Interviewer: The target is a DUF4440 domain-containing protein, with this sequence: MKMLDTLTEVLDAWKSAVDAHDPERVAEQFTEDAIFQGLHPYSVGRDGVAAYYGSQPRGMTADYRIVETRRLAEDVLLGHADVDFGFTDRPTLPVHLSVVVRRDGDRWLIAHYQVSRL

The starting minibinder is: GLDALMARVRQVVADASSPEEKQFVRSYALPEKLAMADRQREAVRRSGLSGSARRRARRRLDRMLGMMFAYFLEVYRVFRANGGNREALNQFQ

Predicted structure:
Amino acid sequence: MKMLDTLTEVLDAWKSAVDAHDPERVAEQFTEDAIFQGLHPYSVGRDGVAAYYGSQPRGMTADYRIVETRRLAEDVLLGHADVDFGFTDRPTLPVHLSVVVRRDGDRWLIAHYQVSRL
Amino acid sequence: GLDALMARVRQVVADASSPEEKQFVRSYALPEKLAMADRQREAVRRSGLSGSARRRARRRLDRMLGMMFAYFLEVYRVFRANGGNREALNQFQ
Repeated sequence: MKMLDTLTEVLDAWKSAVDAHDPERVAEQFTEDAIFQGLHPYSVGRDGVAAYYGSQPRGMTADYRIVETRRLAEDVLLGHADVDFGFTDRPTLPVHLSVVVRRDGDRWLIAHYQVSRL
Repeated sequence: GLDALMARVRQVVADASSPEEKQFVRSYALPEKLAMADRQREAVRRSGLSGSARRRARRRLDRMLGMMFAYFLEVYRVFRANGGNREALNQFQ
């Protein structure tokens, strides 16, 4: 499978869970040891991911566009995306997102997630 | 602990009086999140899991809920410090 297709499948699953406000399903897209860095919170592991997305307001959405891809190893990809976080009661927040995804058996999961402001 | 964090969040809900505070409570669905946490803890307690599996599930759930409510209380602190300005909350994305 091409790098872009792999990253798109992972990010679509992430987006679907974010849009549904389903923090456990968001966390399932991450490795057990994932490093997760939003603008403020930093955590390691799926429980931190679930806690972060569980703390977000209802109606938050994510809209992404992959801008750059790199193969770092046969089982490791990097994706860089523009992301718009949407809200029902405040302006859309544009950010940069960098993810590293790692093959875990037959699935690809997010091992590192880094957000920054534009 | 988790009980103390949840008590603090219940107090935020109880104390919300201004339109801005009530909108904050509504936007973050705080009463629903508190009720969901109560239901999840009860579900583990009444589960058919073995004693060790139940203890592991309880610890994992308490850790996750504790982090979630702690993240929220940080958000609330910033909200209060900025006079109820929700744009300041963008730092928590």

Every structure, gain and loss here is a computational estimate, not a measurement.

Is predicted binding lower or higher after Q to Y at binder position 93?

Designer: Lower. Q93, the binder's terminal residue, hydrogen-bonds with target L39, Y52 and Q56 and rests against F85, F87 and L93. The tyrosine design has no reliable pose, so crowding by the ring is only a guess. The starting design remains the parent, the best so far.

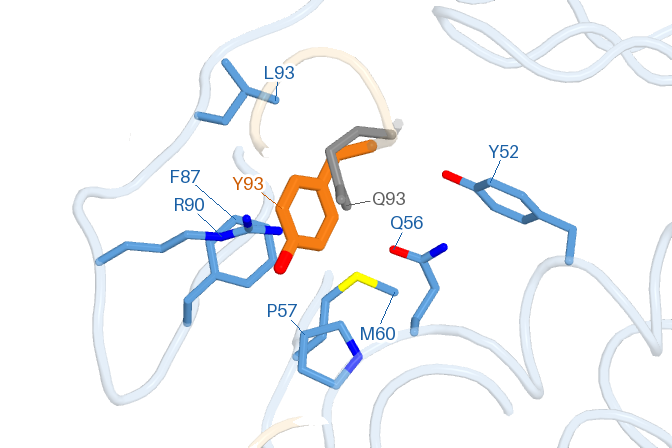
Q to Y at position 93, overlaid on the parent's pose near target Y52, Q56 and F87, with the old side chain gray, the new one orange and target residues blue. In every panel, a dashed line is a polar contact in that particular model; the text follows the consensus of the predictions, so the two can differ.

Interviewer: Does R to F at position 86 strengthen predicted binding?

Designer: Yes, greatly. In helix 5, arginine makes a salt bridge with target D89 and hydrogen bonds with D89 and R90. Phenylalanine lies against both instead, and binder E87 gains contact with target P91. Some polar links elsewhere disappear, so this target loop may reward packing more than charge pairing. This design becomes the parent.

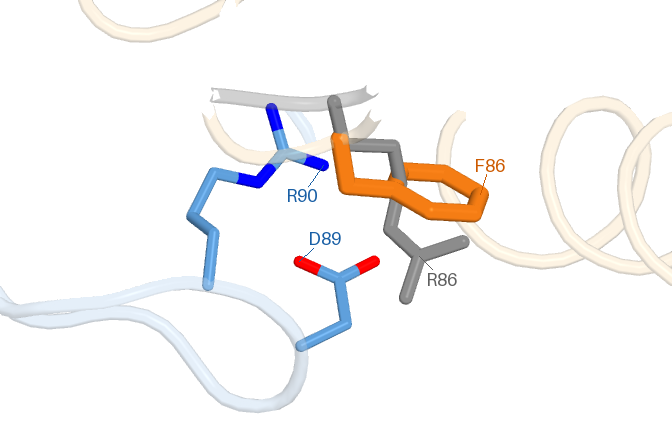
R to F at position 86, beside target D89 and R90.

Interviewer: Would Q to I at position 93 bind weaker than the parent, or stronger?

Designer: Much stronger, by prediction. Isoleucine gives up the hydrogen bond to target Q56 but keeps the backbone bond with L39, and touches F85 as well as F87 and L93. A compact, nonpolar side chain plausibly suits that hydrophobic patch better than an amide. I93 joins F86 in the parent.

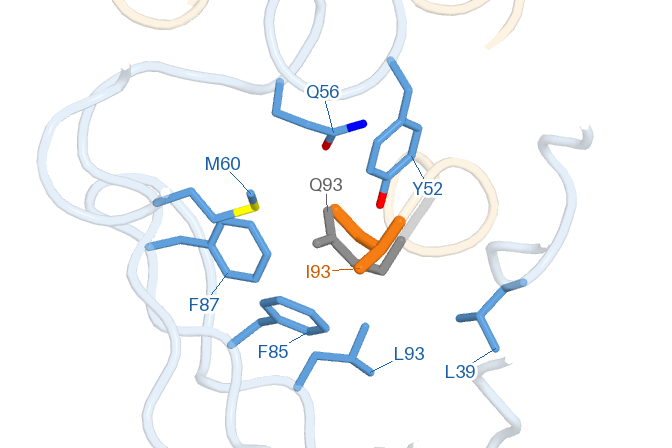
Q to I at position 93, among target L39, F85, F87 and L93.

Interviewer: Is predicted binding preserved with N to W at position 90?

Designer: No, it's sharply reduced. Asparagine in helix 5 touches target L93, and tryptophan adds P91. However, binder F86 loses contact with target D89, and binder R60 loses its salt bridge to target E32. The large ring may gain its contact by unsettling others.

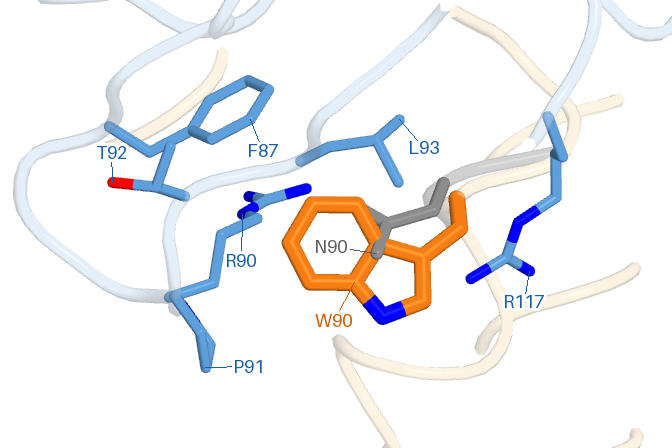
N to W at position 90, near target P91 and L93.

Interviewer: Is modelled binding lower or higher after R to I at position 60?

Designer: Far lower. From helix 4, arginine forms salt bridges with target E32 and D47. Isoleucine only grazes D47, suggesting that this acidic patch needs a long, positively charged partner.

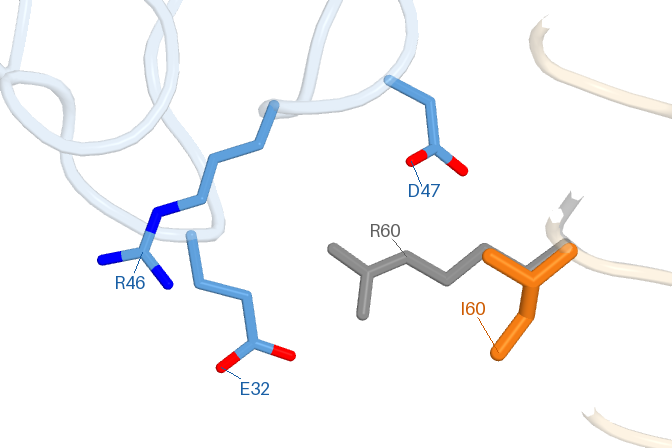
R to I at position 60, near target E32, R46 and D47.

Interviewer: Does F to P at position 72 strengthen binding?

Designer: No, predicted binding gets much weaker. Both residues touch target S55, but binder Y28 loses its own contact there, and binder K33 lets go of target H21. Proline lacks a backbone amide hydrogen and may distort helix 4.

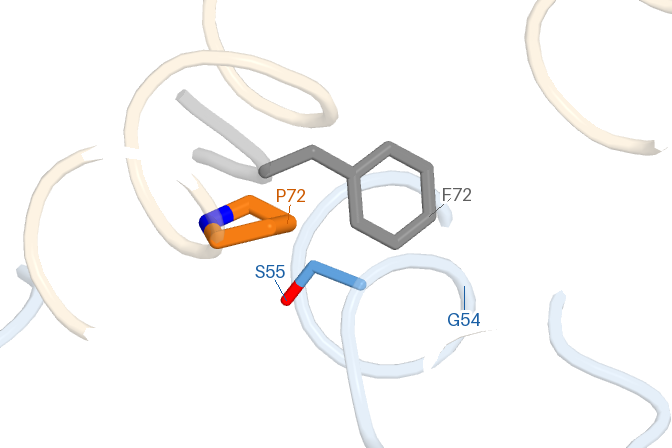
F to P at position 72, beside target G54 and S55.

Interviewer: Would a design with Y to W at position 28, F to W at position 86 and I to F at position 93 bind weaker or stronger?

Designer: Much weaker is the prediction. In the parent, Y28 lies along target S55, Q56 and P57, F86 meets target D89, and I93 occupies the hydrophobic patch. All three grow bulkier, but without a trustworthy pose or separate tests, no single mutation can be blamed.

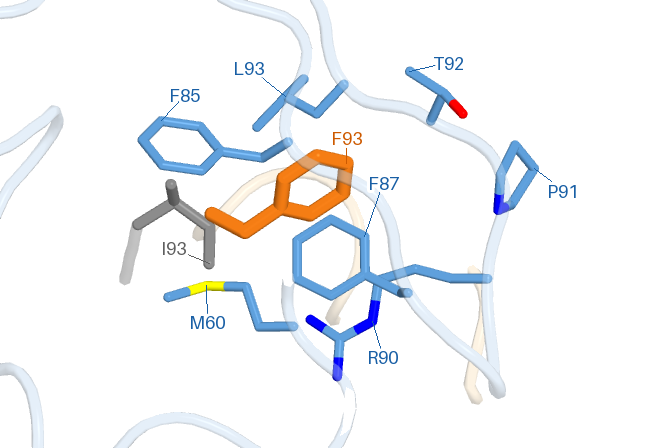
I to F at position 93, overlaid on the parent's pose near target F85, F87 and L93.

Interviewer: Is binding preserved with F to N at position 72?

Designer: No, it's predicted to fall steeply. Asparagine still touches target S55 and even adds a hydrogen bond to its backbone. Yet binder Y28 and K33 lose the same contacts as with proline. Losing hydrophobic bulk that supports neighboring side chains could explain both results.

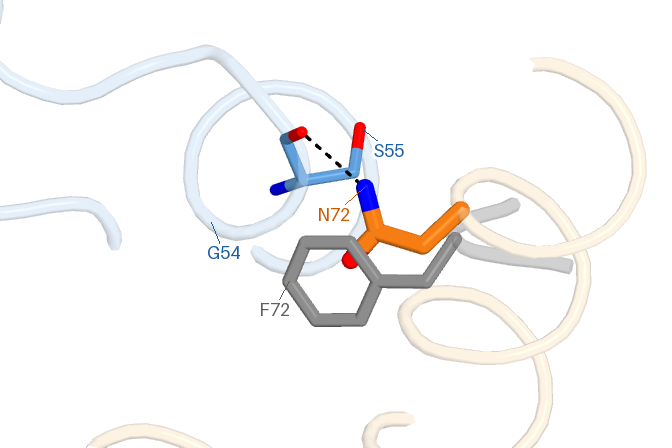
F to N at position 72, beside target G54 and S55.

Interviewer: Is computed affinity lower or higher after F to V at position 92?

Designer: Much lower. F92, in helix 5, hydrogen-bonds through its backbone to target Q56, while valine holds no lasting contact. Binder Y28, K33 and R60 also lose contacts. Valine has the same backbone groups, so the ring presumably helps position them.

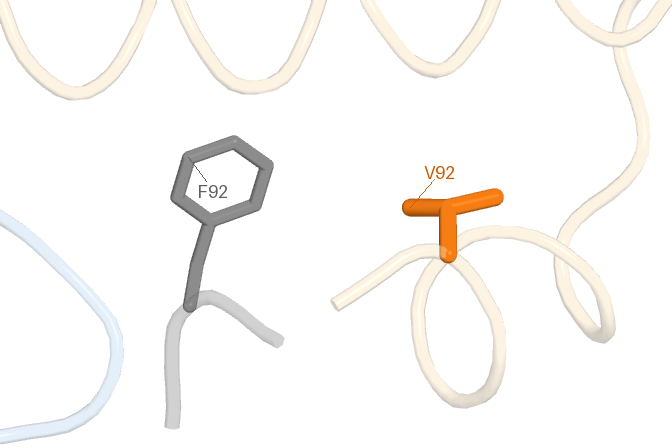
F to V at position 92, with the parent overlaid on the new pose.

Interviewer: Does combining K to Y at position 33, M to F at position 64 and Y to Q at position 71 strengthen binding?

Designer: No, modelled binding weakens greatly. In helix 3, Y33 keeps lysine's hydrogen bonds to target H21 and G54. In helix 4, F64 retains target A50 and A51 but loses D47, while Q71 retains target S55 but loses P41, A51 and Y52. Thinner packing may matter, though the mutations' effects can't be separated.

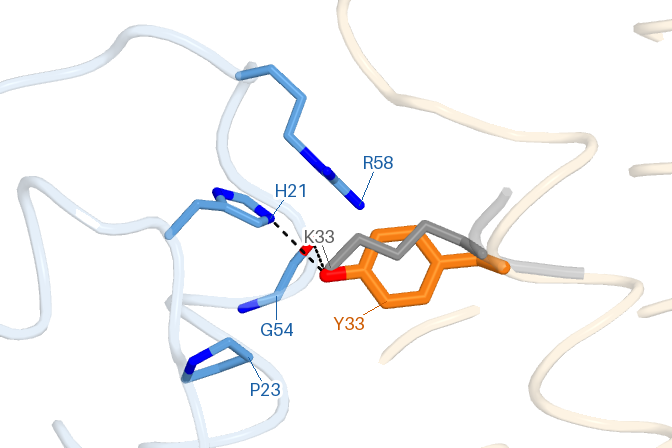
K to Y at position 33, near target H21, P23 and G54.

Interviewer: Would Q to P at position 91 bind weaker than the parent, or stronger?

Designer: It's expected to be far weaker. Q91 shares a backbone-to-backbone hydrogen bond with target H40, whereas proline merely brushes L39, H40 and R117. Proline can't donate such a bond and may also bend helix 5.

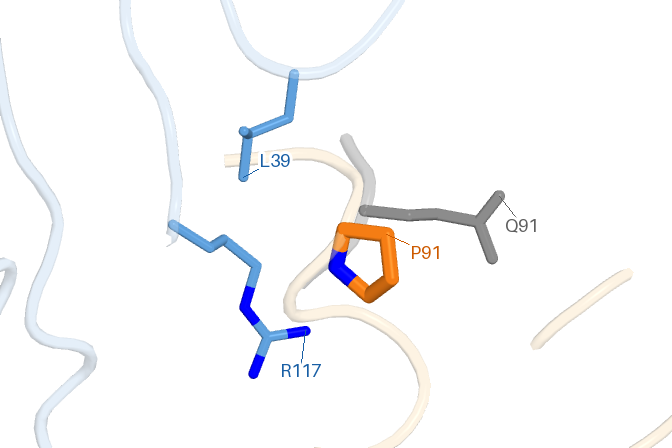
Q to P at position 91, near target L39 and R117.

Interviewer: Is predicted binding preserved with E to W at position 87?

Designer: No, it's greatly reduced. Either side chain rests on target P91, but neighboring binder F86 loses contact with target D89. As at position 90, tryptophan may disturb how helix 5 sits, although that one contact hardly explains so large a drop.

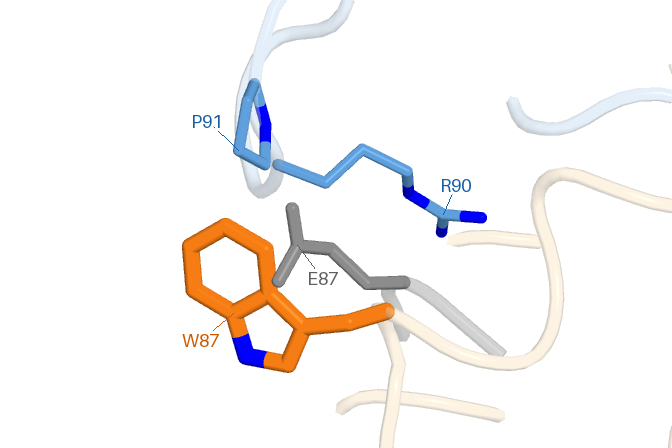
E to W at position 87, beside target R90 and P91.

Interviewer: Is binding lower or higher after M to T at position 68?

Designer: Far lower, as modelled. Methionine reaches from helix 4 across target A51, G54 and S55, and threonine misses G54. A long, flexible side chain probably covers these small residues better, and threonine is also less suited to a helix.

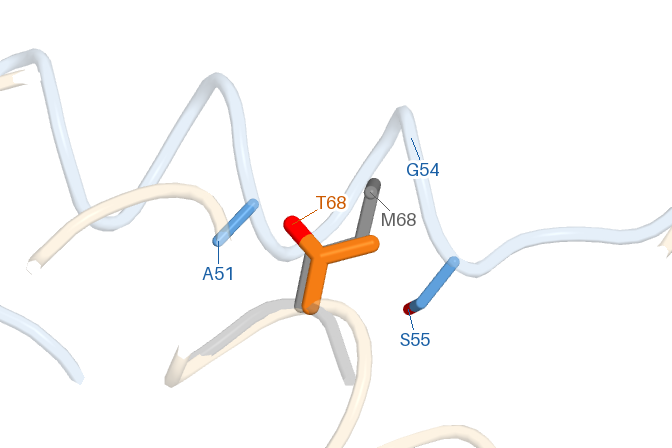
M to T at position 68, facing target A51, G54 and S55.

Interviewer: Does S to R at position 27 strengthen binding?

Designer: No, predicted binding gets much weaker. Serine in helix 2 hydrogen-bonds to target D89 and, backbone to backbone, with R58. Arginine keeps the backbone bond, forms a salt bridge with D89 and hydrogen-bonds to target T88. These contacts look favorable and don't explain the loss.

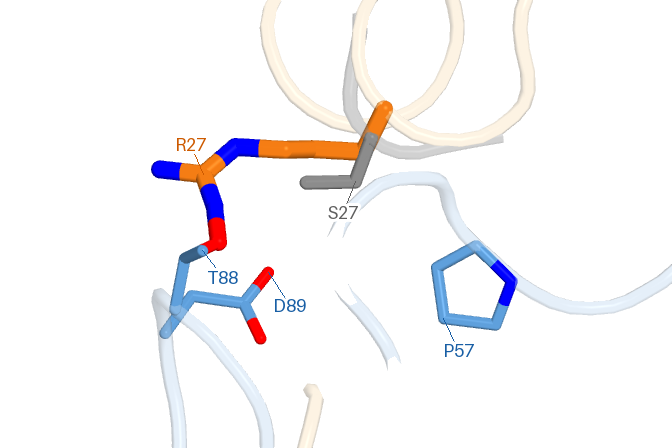
S to R at position 27, near target P57, T88 and D89.

Interviewer: Would Y to M at position 28, K to G at position 33 and Q to R at position 40 together bind weaker or stronger?

Designer: Much weaker, by prediction. M28 keeps only target P57, losing tyrosine's contacts with S55, Q56 and R90. G33 loses lysine's bonds to target H21 and G54, and may loosen helix 3. R40 turns a hydrogen bond with target E24 into a salt bridge. The losses seem to dominate, but each mutation's share is unknown.

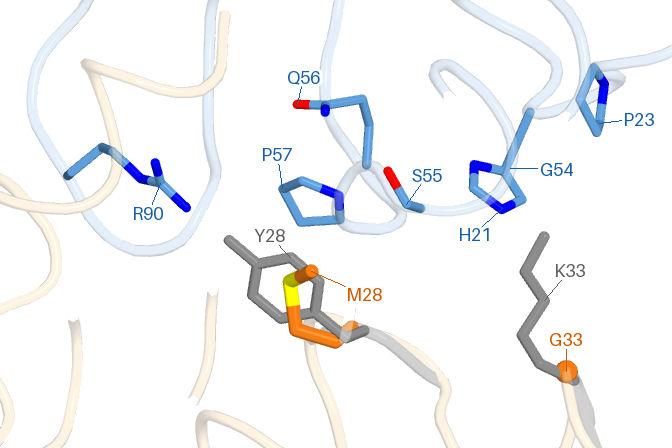
Y to M at position 28 and K to G at position 33, near target H21, G54, P57 and R90.

Interviewer: Is binding preserved with E to D at position 87, Q to F at position 91 and F to R at position 92?

Designer: No, computed binding drops heavily. In the parent, these helix 5 residues meet target P91, H40 and Q56, respectively. The new design can't be placed with confidence, so its contacts offer no explanation.

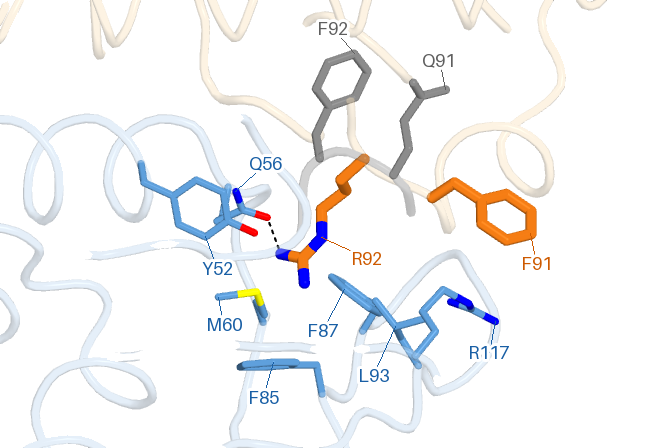
F to R at position 92 and Q to F at position 91, overlaid on the parent's pose near target Y52, Q56 and R117.

Interviewer: Is binding lower or higher after M to K at position 36, Y to N at position 71 and F to I at position 72?

Designer: Higher, in the prediction. M36 in helix 3 has no stable target contact, while lysine forms a salt bridge with target E24. N71 only skims the surface that tyrosine covered, and I72 keeps phenylalanine's contact with target S55. Binder K33 trades target H21 for the backbone of Q56. The new charge pair may offset the lost packing, with isoleucine supplying enough hydrophobic bulk, but the credit belongs to the set. All three are carried forward.

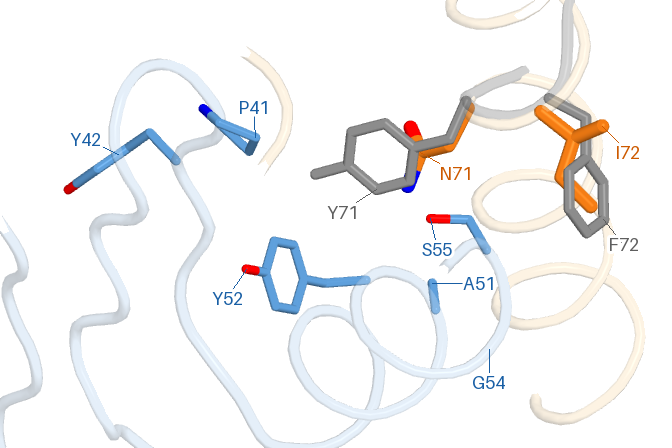
Y to N at position 71 and F to I at position 72, near target P41, A51, Y52 and S55.

Interviewer: Which design ranks best overall?

Designer: That one, which differs from the start by K36, N71, I72, F86 and I93. It's predicted to bind far better than the start, with a confidently modelled interface. Its sequence is: GLDALMARVRQVVADASSPEEKQFVRSYALPEKLAKADRQREAVRRSGLSGSARRRARRRLDRMLGMMFANILEVYRVFRANGGNFEALNQFI

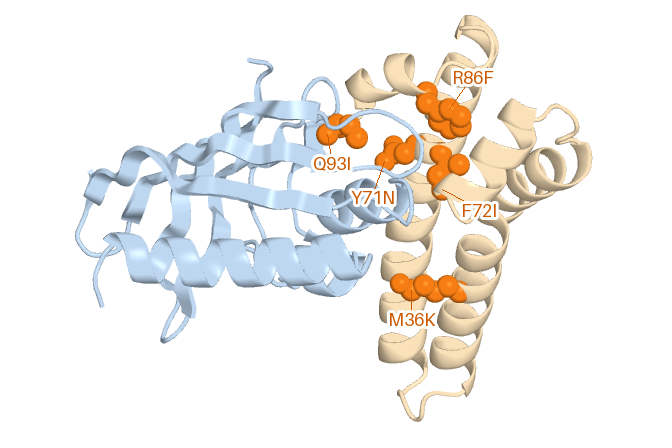
The final complex, with the target pale blue, the binder pale orange and side chains that differ from the start as orange spheres.

Interviewer: What does this target want from a binder?

Designer: The predictions most clearly favor two hydrophobic residues: phenylalanine at binder position 86, against target D89, and isoleucine at 93, against target F85, F87 and L93. Beside them, they favor keeping binder Q91 and F92, whose backbones bond to target H40 and Q56.

Along the target helix from D47 to S55, they favor methionine at binder 68 and a sizeable hydrophobic residue at 72. Acidic patches appear to suit positive charge, especially binder R60 at target D47 and possibly binder K36 at target E24. Serine is preferred over arginine at binder 27. Binder Y28, K33 and M64 also carry contacts, though they change only in combinations, and the ring at 71 can go in at least one setting.

The predictions disfavor proline at binder 72 or 91, tryptophan at 87 or 90, and the shorter replacements tried at 60, 68 and 92. An added hydrogen bond or salt bridge alone doesn't guarantee stronger predicted binding.